# Shaping a nanobody against a YutD family protein

The binder covers a patch of helix, strand and loop on a YutD family protein from the Terrabacteria group, where hydrophobic and aromatic side chains lie among polar and charged ones. All structures and binding effects described here come from computation, not from experiment.

Target sequence: MIIVNGKVFELVKEYREAFNEQVFREKYTEALDKYDVIVGDISSNILRLKGFTTKDPTSPNYVKNIPDYINESCNYNCPYFILKRVKNNE

Starting nanobody: QVQLQESGGGLVQPGGSLRLSCAASGSTFFLYSYGWYRQAPGKQREQVATIPDDDDTKYADSVKGRFTISRDNAKNTVYLQMNSLKPEDTAVYYCNARDLIRRPGGENSWGQGTQVTVSS

Folding the sequences together gives this model.
């Protein structure tokens, strides 16, 4: 669905129309390449991207931490989206 | 909306075992706290077990030591292993998913239920 830096992502959650593909591509950096889940949130009118993983339960970025990240990082009703990698490319 | 489908119910003798499964649809399994609830005829629905994440489980006193809730994040599935079953465990068992992200209209989804009958 969304292809960036040779990786295919699916938009799996979107709240309050948070996802804009052009803005996402502008904010994407190679630091996110190692993650298979990307969370975007709009706080103070700024899109932030944070990478998460489904593959390492001991990681501070393990996907179970996504709800706490969203609940603590933006206000109660902040727009957010979640992308999940569709294919496991090397 | 997450969709939940229970399976594994049936008729079993006292002292027997059953394993219930709850398949969750969608790619967002990790966004929910899951639980098993049951409702016997003429009674209110009661909590049996919850698993907000991989290492955090809670049980009703009546099932502690006999029932085990678990989740398989790779298969988007929640399980309830029921051992040493008693006639009082007879009920319809429901899978539940509650949204961990706090927002207006937060999701609270239920499956259709699976019948467990413990009888001679």

Numbering runs sequentially along each chain, without an antibody scheme. Target residues are always labelled as such, and all others belong to the nanobody, which initially binds through its CDR1 and CDR3 loops. Each mutant is made from, and compared with, the best design so far.

## 1. R102K

What happens when lysine replaces this CDR3 arginine?

Prediction: The mutant ranks about the same and is not kept. Both residues rest against target N71 and hydrogen-bond to it through the backbone, an interaction that does not need arginine's guanidinium group.

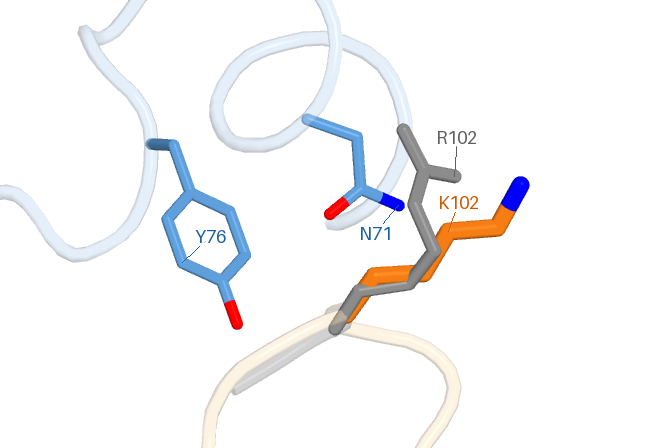
R102K near target N71 and Y76, with the old side chain gray, the new one orange and target residues blue. Throughout, dashed lines are the polar contacts of just the one model drawn; the description keeps to bonds found in a majority of the models.

## 2. L31R + R103F

How does the design fare with arginine added to CDR1 and exchanged for phenylalanine in CDR3?

Prediction: It ranks far lower, with no reliable pose. L31 lay against target I66, P67 and I82, and R103 against target Y15. A charge may suit leucine's hydrophobic surroundings poorly, but either mutation could be responsible.

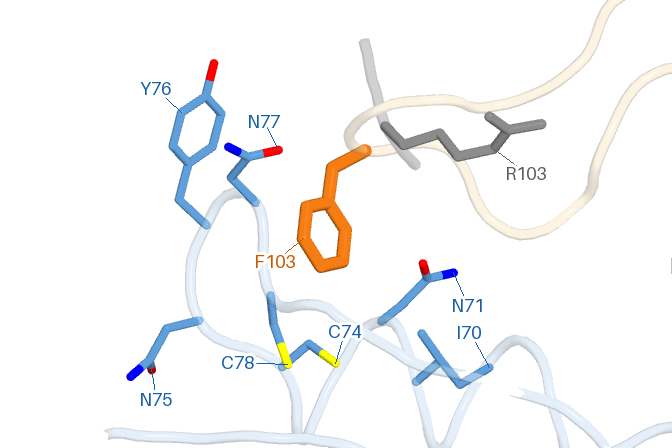
R103F with target I70, N71, Y76 and N77.

## 3. R102Q

Does it matter if position 102 becomes neutral glutamine?

Prediction: The ranking hardly moves, and arginine stays. Glutamine preserves the contact and backbone hydrogen bond with target N71, so positive charge appears dispensable here. Elsewhere, R103 reaches target N77 and S27 leaves target V12.

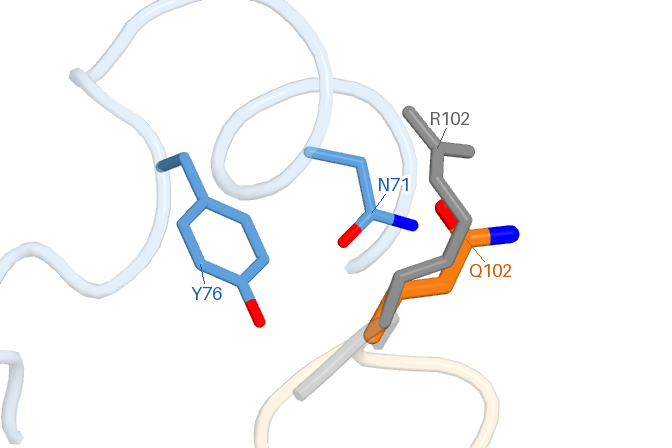
R102Q beside target N71 and Y76.

## 4. I101F

What does an aromatic ring do at CDR3 position 101?

Prediction: The mutant is far inferior by the score. Isoleucine fits against target P67, I70 and Y80. Phenylalanine keeps these partners and adds target K13 and I66, but touching more need not mean fitting better: the ring may be too bulky.

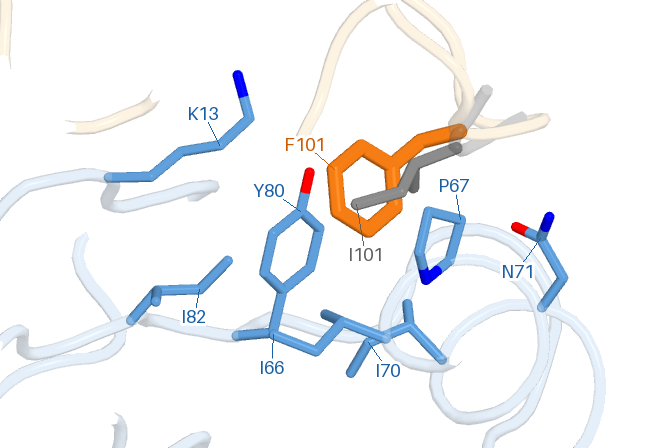
I101F among target K13, I66, P67, I70 and Y80.

## 5. I101W

How does tryptophan fare in the same place?

Prediction: Predicted binding is much weaker. Tryptophan reaches target K13 and I82 and hydrogen-bonds to target Y80. Meanwhile L100 loses its backbone hydrogen bond to target N71, R102 stops resting against that residue, and CDR1 contacts rearrange. The large ring probably displaces its neighbours.

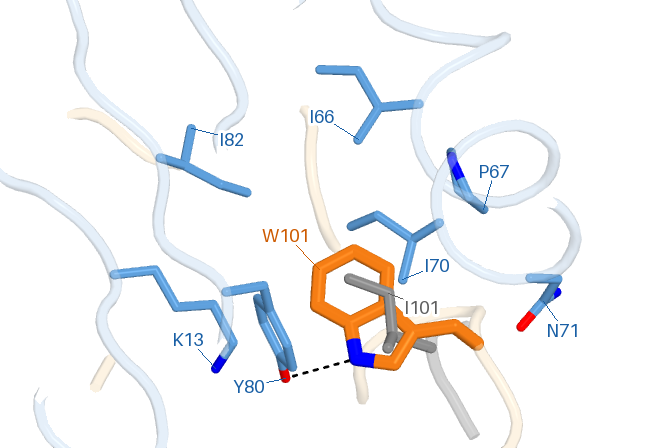
I101W with target K13, P67, I70, Y80 and I82.

## 6. F30Q + R103N

What follows from placing polar amides in both CDR1 and CDR3?

Prediction: By the model, this mutant is far less likely to bind, and its placement is uncertain. F30 offered a hydrophobic face to target V63, and R103 reached target Y15. Smaller, polar residues may replace those contacts poorly, though their separate effects are unknown.

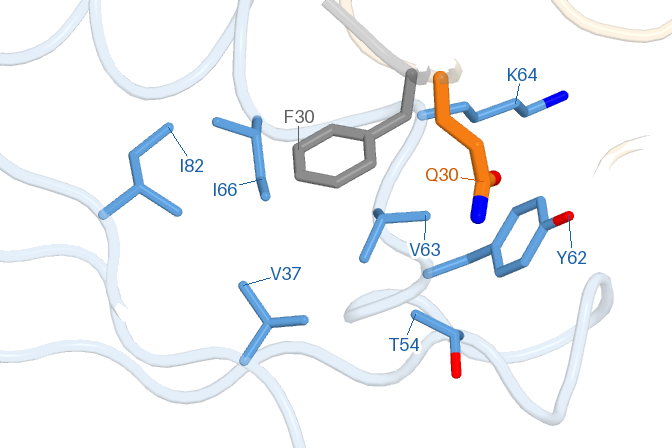
F30Q, laid onto the earlier design's pose, near target V63, I66 and I82.

## 7. L100Q + R103N

And if both amides are in CDR3?

Prediction: This pair ranks far lower. Q100 retains leucine's contact with target P67 and the backbone hydrogen bond to target N71. N103 gives up target Y15 and only grazes target Y76, N77 and Y80. Arginine's lost reach or leucine's lost hydrophobicity could each contribute.

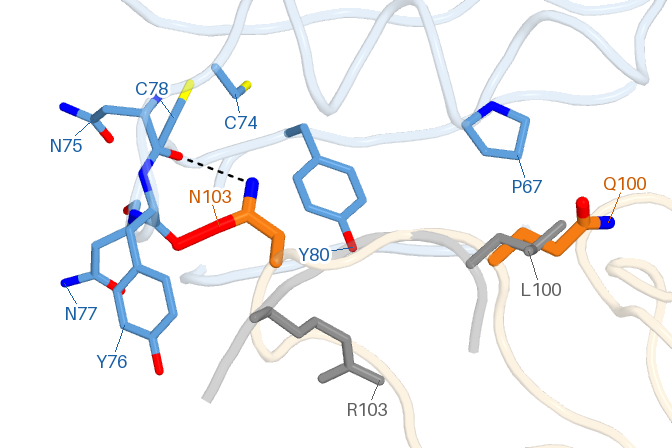
L100Q + R103N with target P67, Y76, N77 and Y80.

## 8. I101H + R102H

How do neighbouring histidines behave in CDR3?

Prediction: The mutant is expected to be a weaker binder. H101 keeps target P67 and I70 but loses target Y80, while H102 has no lasting contact. The backbone hydrogen bonds from positions 100 and 102 to target N71 disappear, suggesting that the pair unsettles the loop.

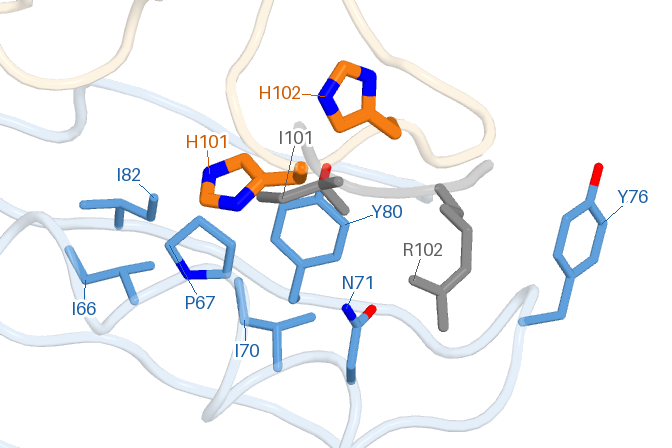
I101H + R102H near target P67, I70, N71 and Y80.

## 9. S27G + L100Y

What comes of glycine in CDR1 together with tyrosine in CDR3?

Prediction: The design is far inferior by the score and has no dependable pose. S27 touched target V12, and L100 sat against target P67. Glycine may loosen CDR1, or tyrosine may crowd the interface; this mutant cannot distinguish the two.

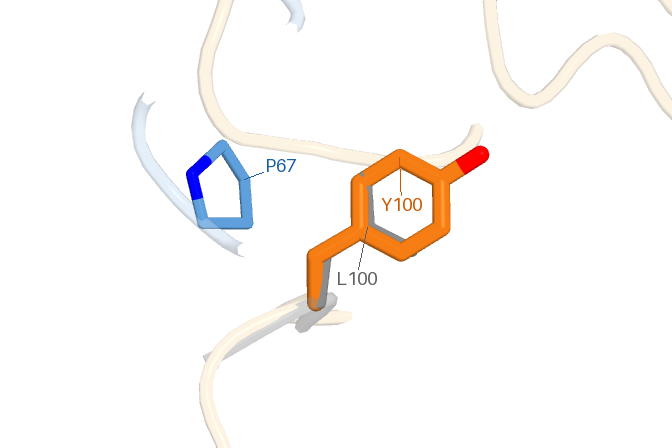
L100Y beside target P67.

## 10. P52R + I101V

How does arginine in CDR2 combine with valine in CDR3?

Prediction: The mutant ranks higher and becomes the best design so far, carrying both mutations forward. P52 had no lasting target contact, whereas R52 forms a salt bridge with target D68. Valine, a carbon shorter than isoleucine, still meets target P67, I70 and Y80. The new charge pair is a plausible cause, but neither mutation is tested alone.

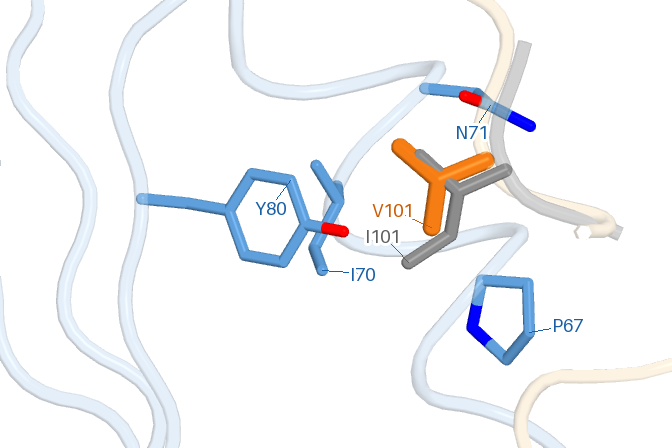
I101V with target P67, I70, N71 and Y80.

## 11. R102K

What does lysine at 102 do in this new background?

Prediction: Predicted binding is essentially unchanged, so R102 remains. Lysine holds on to target N71, backbone hydrogen bond included, but drops the contact arginine now makes with target Y76. R103 gains target Y80, which may compensate.

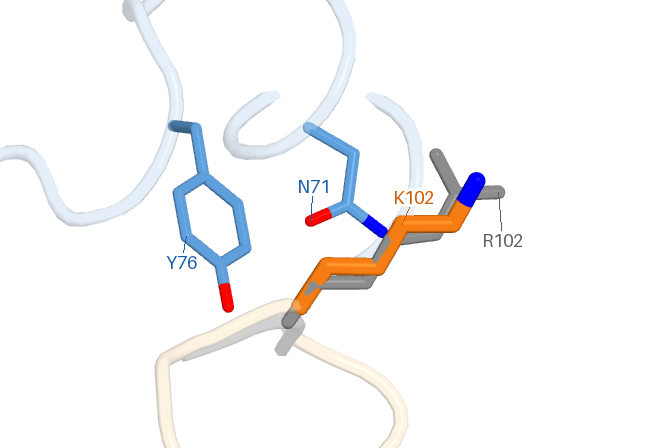
R102K next to target N71 and Y76.

## 12. L100V

What if this CDR3 leucine is shortened to valine?

Prediction: The mutant is expected to be a much weaker binder. Valine still touches target P67, but its backbone hydrogen bond to target N71 is gone, as is the salt bridge between R52 and target D68. Being shorter and branched nearer the backbone, valine may seat the loop differently. Hydrophobicity alone seems insufficient.

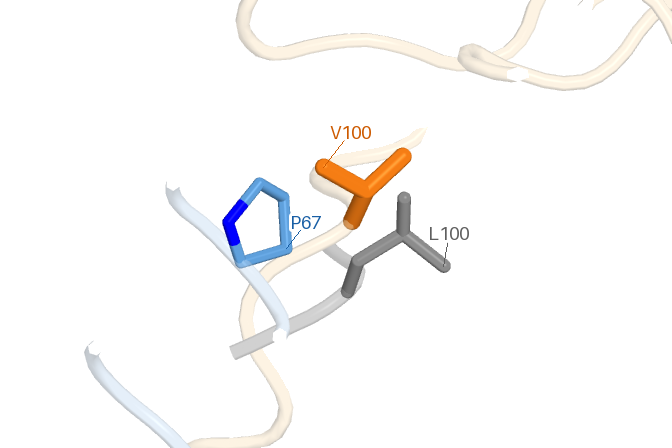
L100V beside target P67.

## 13. V101E

How does the interface respond to glutamate at 101?

Prediction: The design ranks far lower, and no convincing pose emerges. Valine nestled among target P67, I70 and Y80. A carboxylate there would probably have to shed water with little to repay the cost.

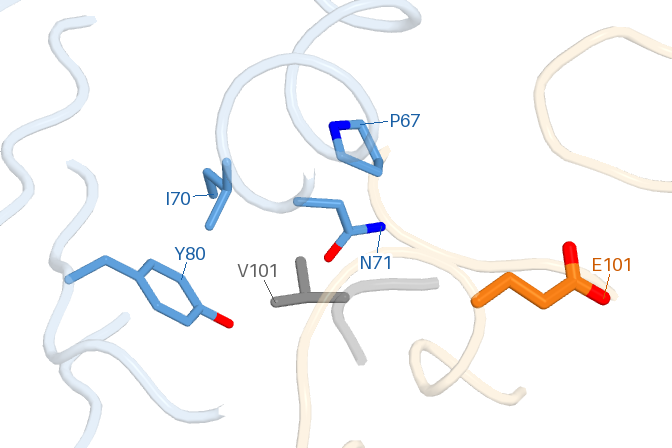
V101E, laid onto the earlier design's pose, near target P67, I70 and Y80.

## 14. L31P

What does proline do at CDR1 position 31?

Prediction: The model makes binding far less likely. Leucine contacted target K13, P67 and I82; proline meets target K64 and P67 in a shifted pose. S27 and T28 leave target V12, and F30 leaves target V63, while F29 moves onto the target. Proline's shorter reach and constrained backbone may both disturb CDR1.

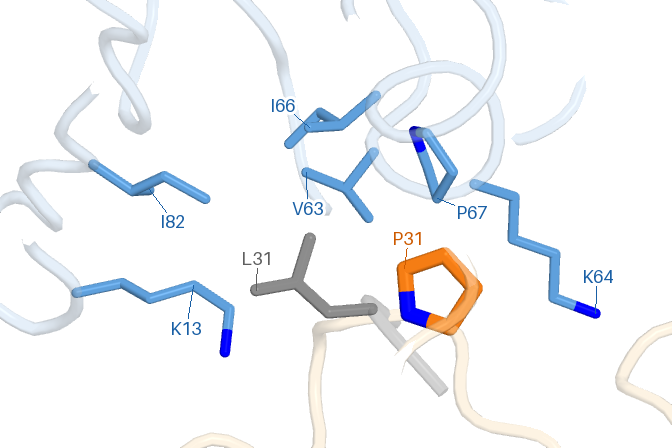
L31P with target K13, K64, P67 and I82.

## 15. D99E

Does lengthening this CDR3 acid by one carbon make a difference?

Prediction: The mutant is superior by the score, and E99 is carried forward. Aspartate only brushes target K13, and glutamate brushes target K13 and Y80. The longer acid might sit better near lysine's positive charge, but such faint contacts do not explain the gain.

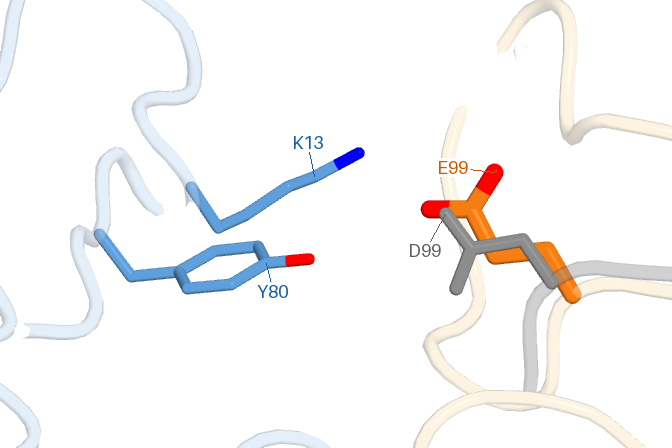
D99E near target K13 and Y80.

## 16. T28P

What does proline do at CDR1 position 28?

Prediction: Predicted binding is stronger, making this the best design so far. Proline keeps threonine's contact with target V12 and adds target K13, which also gains a salt bridge from E107 in CDR3. The gain comes despite S27 leaving target V12, L31 leaving target P67, and D53 losing a salt bridge to target K64. Proline may stiffen this part of CDR1 in a useful shape.

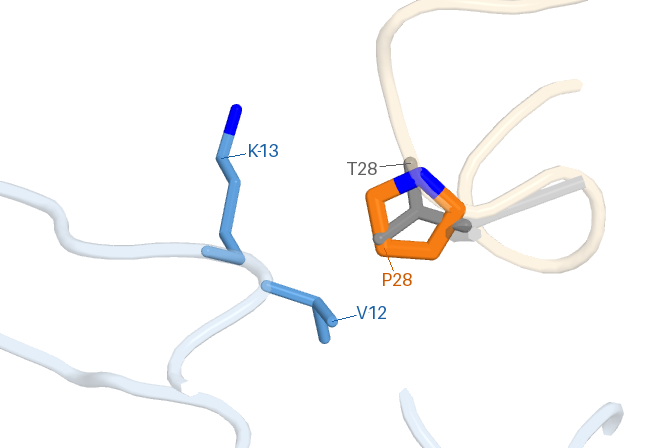
T28P beside target V12 and K13.

## 17. P104F

What happens when phenylalanine replaces this CDR3 proline?

Prediction: The two designs rank about level, and proline stays. Both residues lie against target Y76 and N77. Phenylalanine adds backbone hydrogen bonds with target Y15 and N77, and D53 regains its salt bridge to target K64. The contacts do not reveal why this brings no advantage.

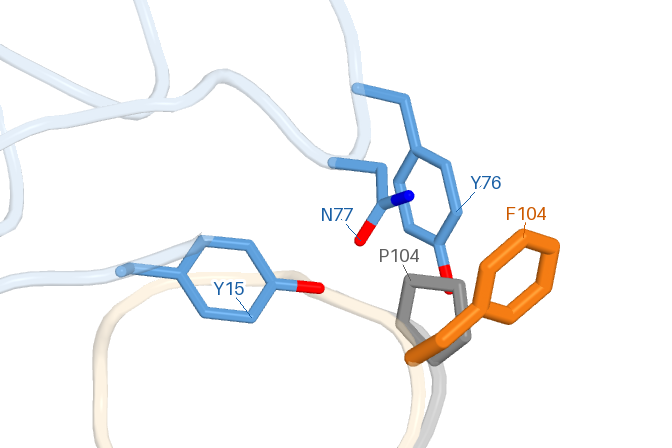
P104F with target Y15, Y76 and N77.

## What this target wants from a binder

The best design overall is mutant 16, which carries T28P + P52R + D99E + I101V. It ranks far above the starting nanobody and has a confidently modelled interface.

Final nanobody: QVQLQESGGGLVQPGGSLRLSCAASGSPFFLYSYGWYRQAPGKQREQVATIRDDDDTKYADSVKGRFTISRDNAKNTVYLQMNSLKPEDTAVYYCNARELVRRPGGENSWGQGTQVTVSS

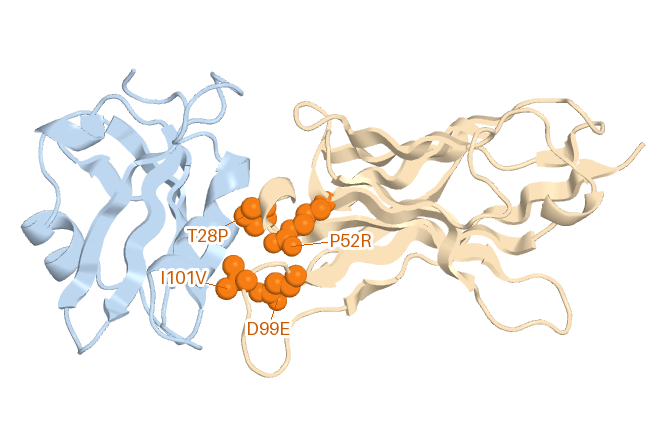
The final complex, with the target pale blue, the binder pale orange and side chains that differ from the start as orange spheres.

In CDR3, the predictions favor a compact aliphatic residue, valine or isoleucine, at 101 against target P67, I70 and Y80. They favor leucine at 100, whose backbone joins that of 102 in hydrogen-bonding to target N71. Position 102 accepts arginine, lysine or glutamine, and 104 accepts proline or phenylalanine. R103, against target Y15, seems worth keeping despite the nearby positive charge of target K13, although it is only ever changed alongside another residue.

In CDR1, the predictions favor proline at 28 against target V12 and K13, with hydrophobic F30 and L31 covering target V63, I66 and I82 between them. Around these contacts they favor glutamate at 99 and complementary charges: R52 with target D68, and E107 with target K13.

The changes to avoid, by the model, are large rings or an acid at 101, valine at 100 and proline at 31. Extra contacts alone are a poor guide, and the favored designs preserve the fit of CDR3 against the target helix around P67 and N71.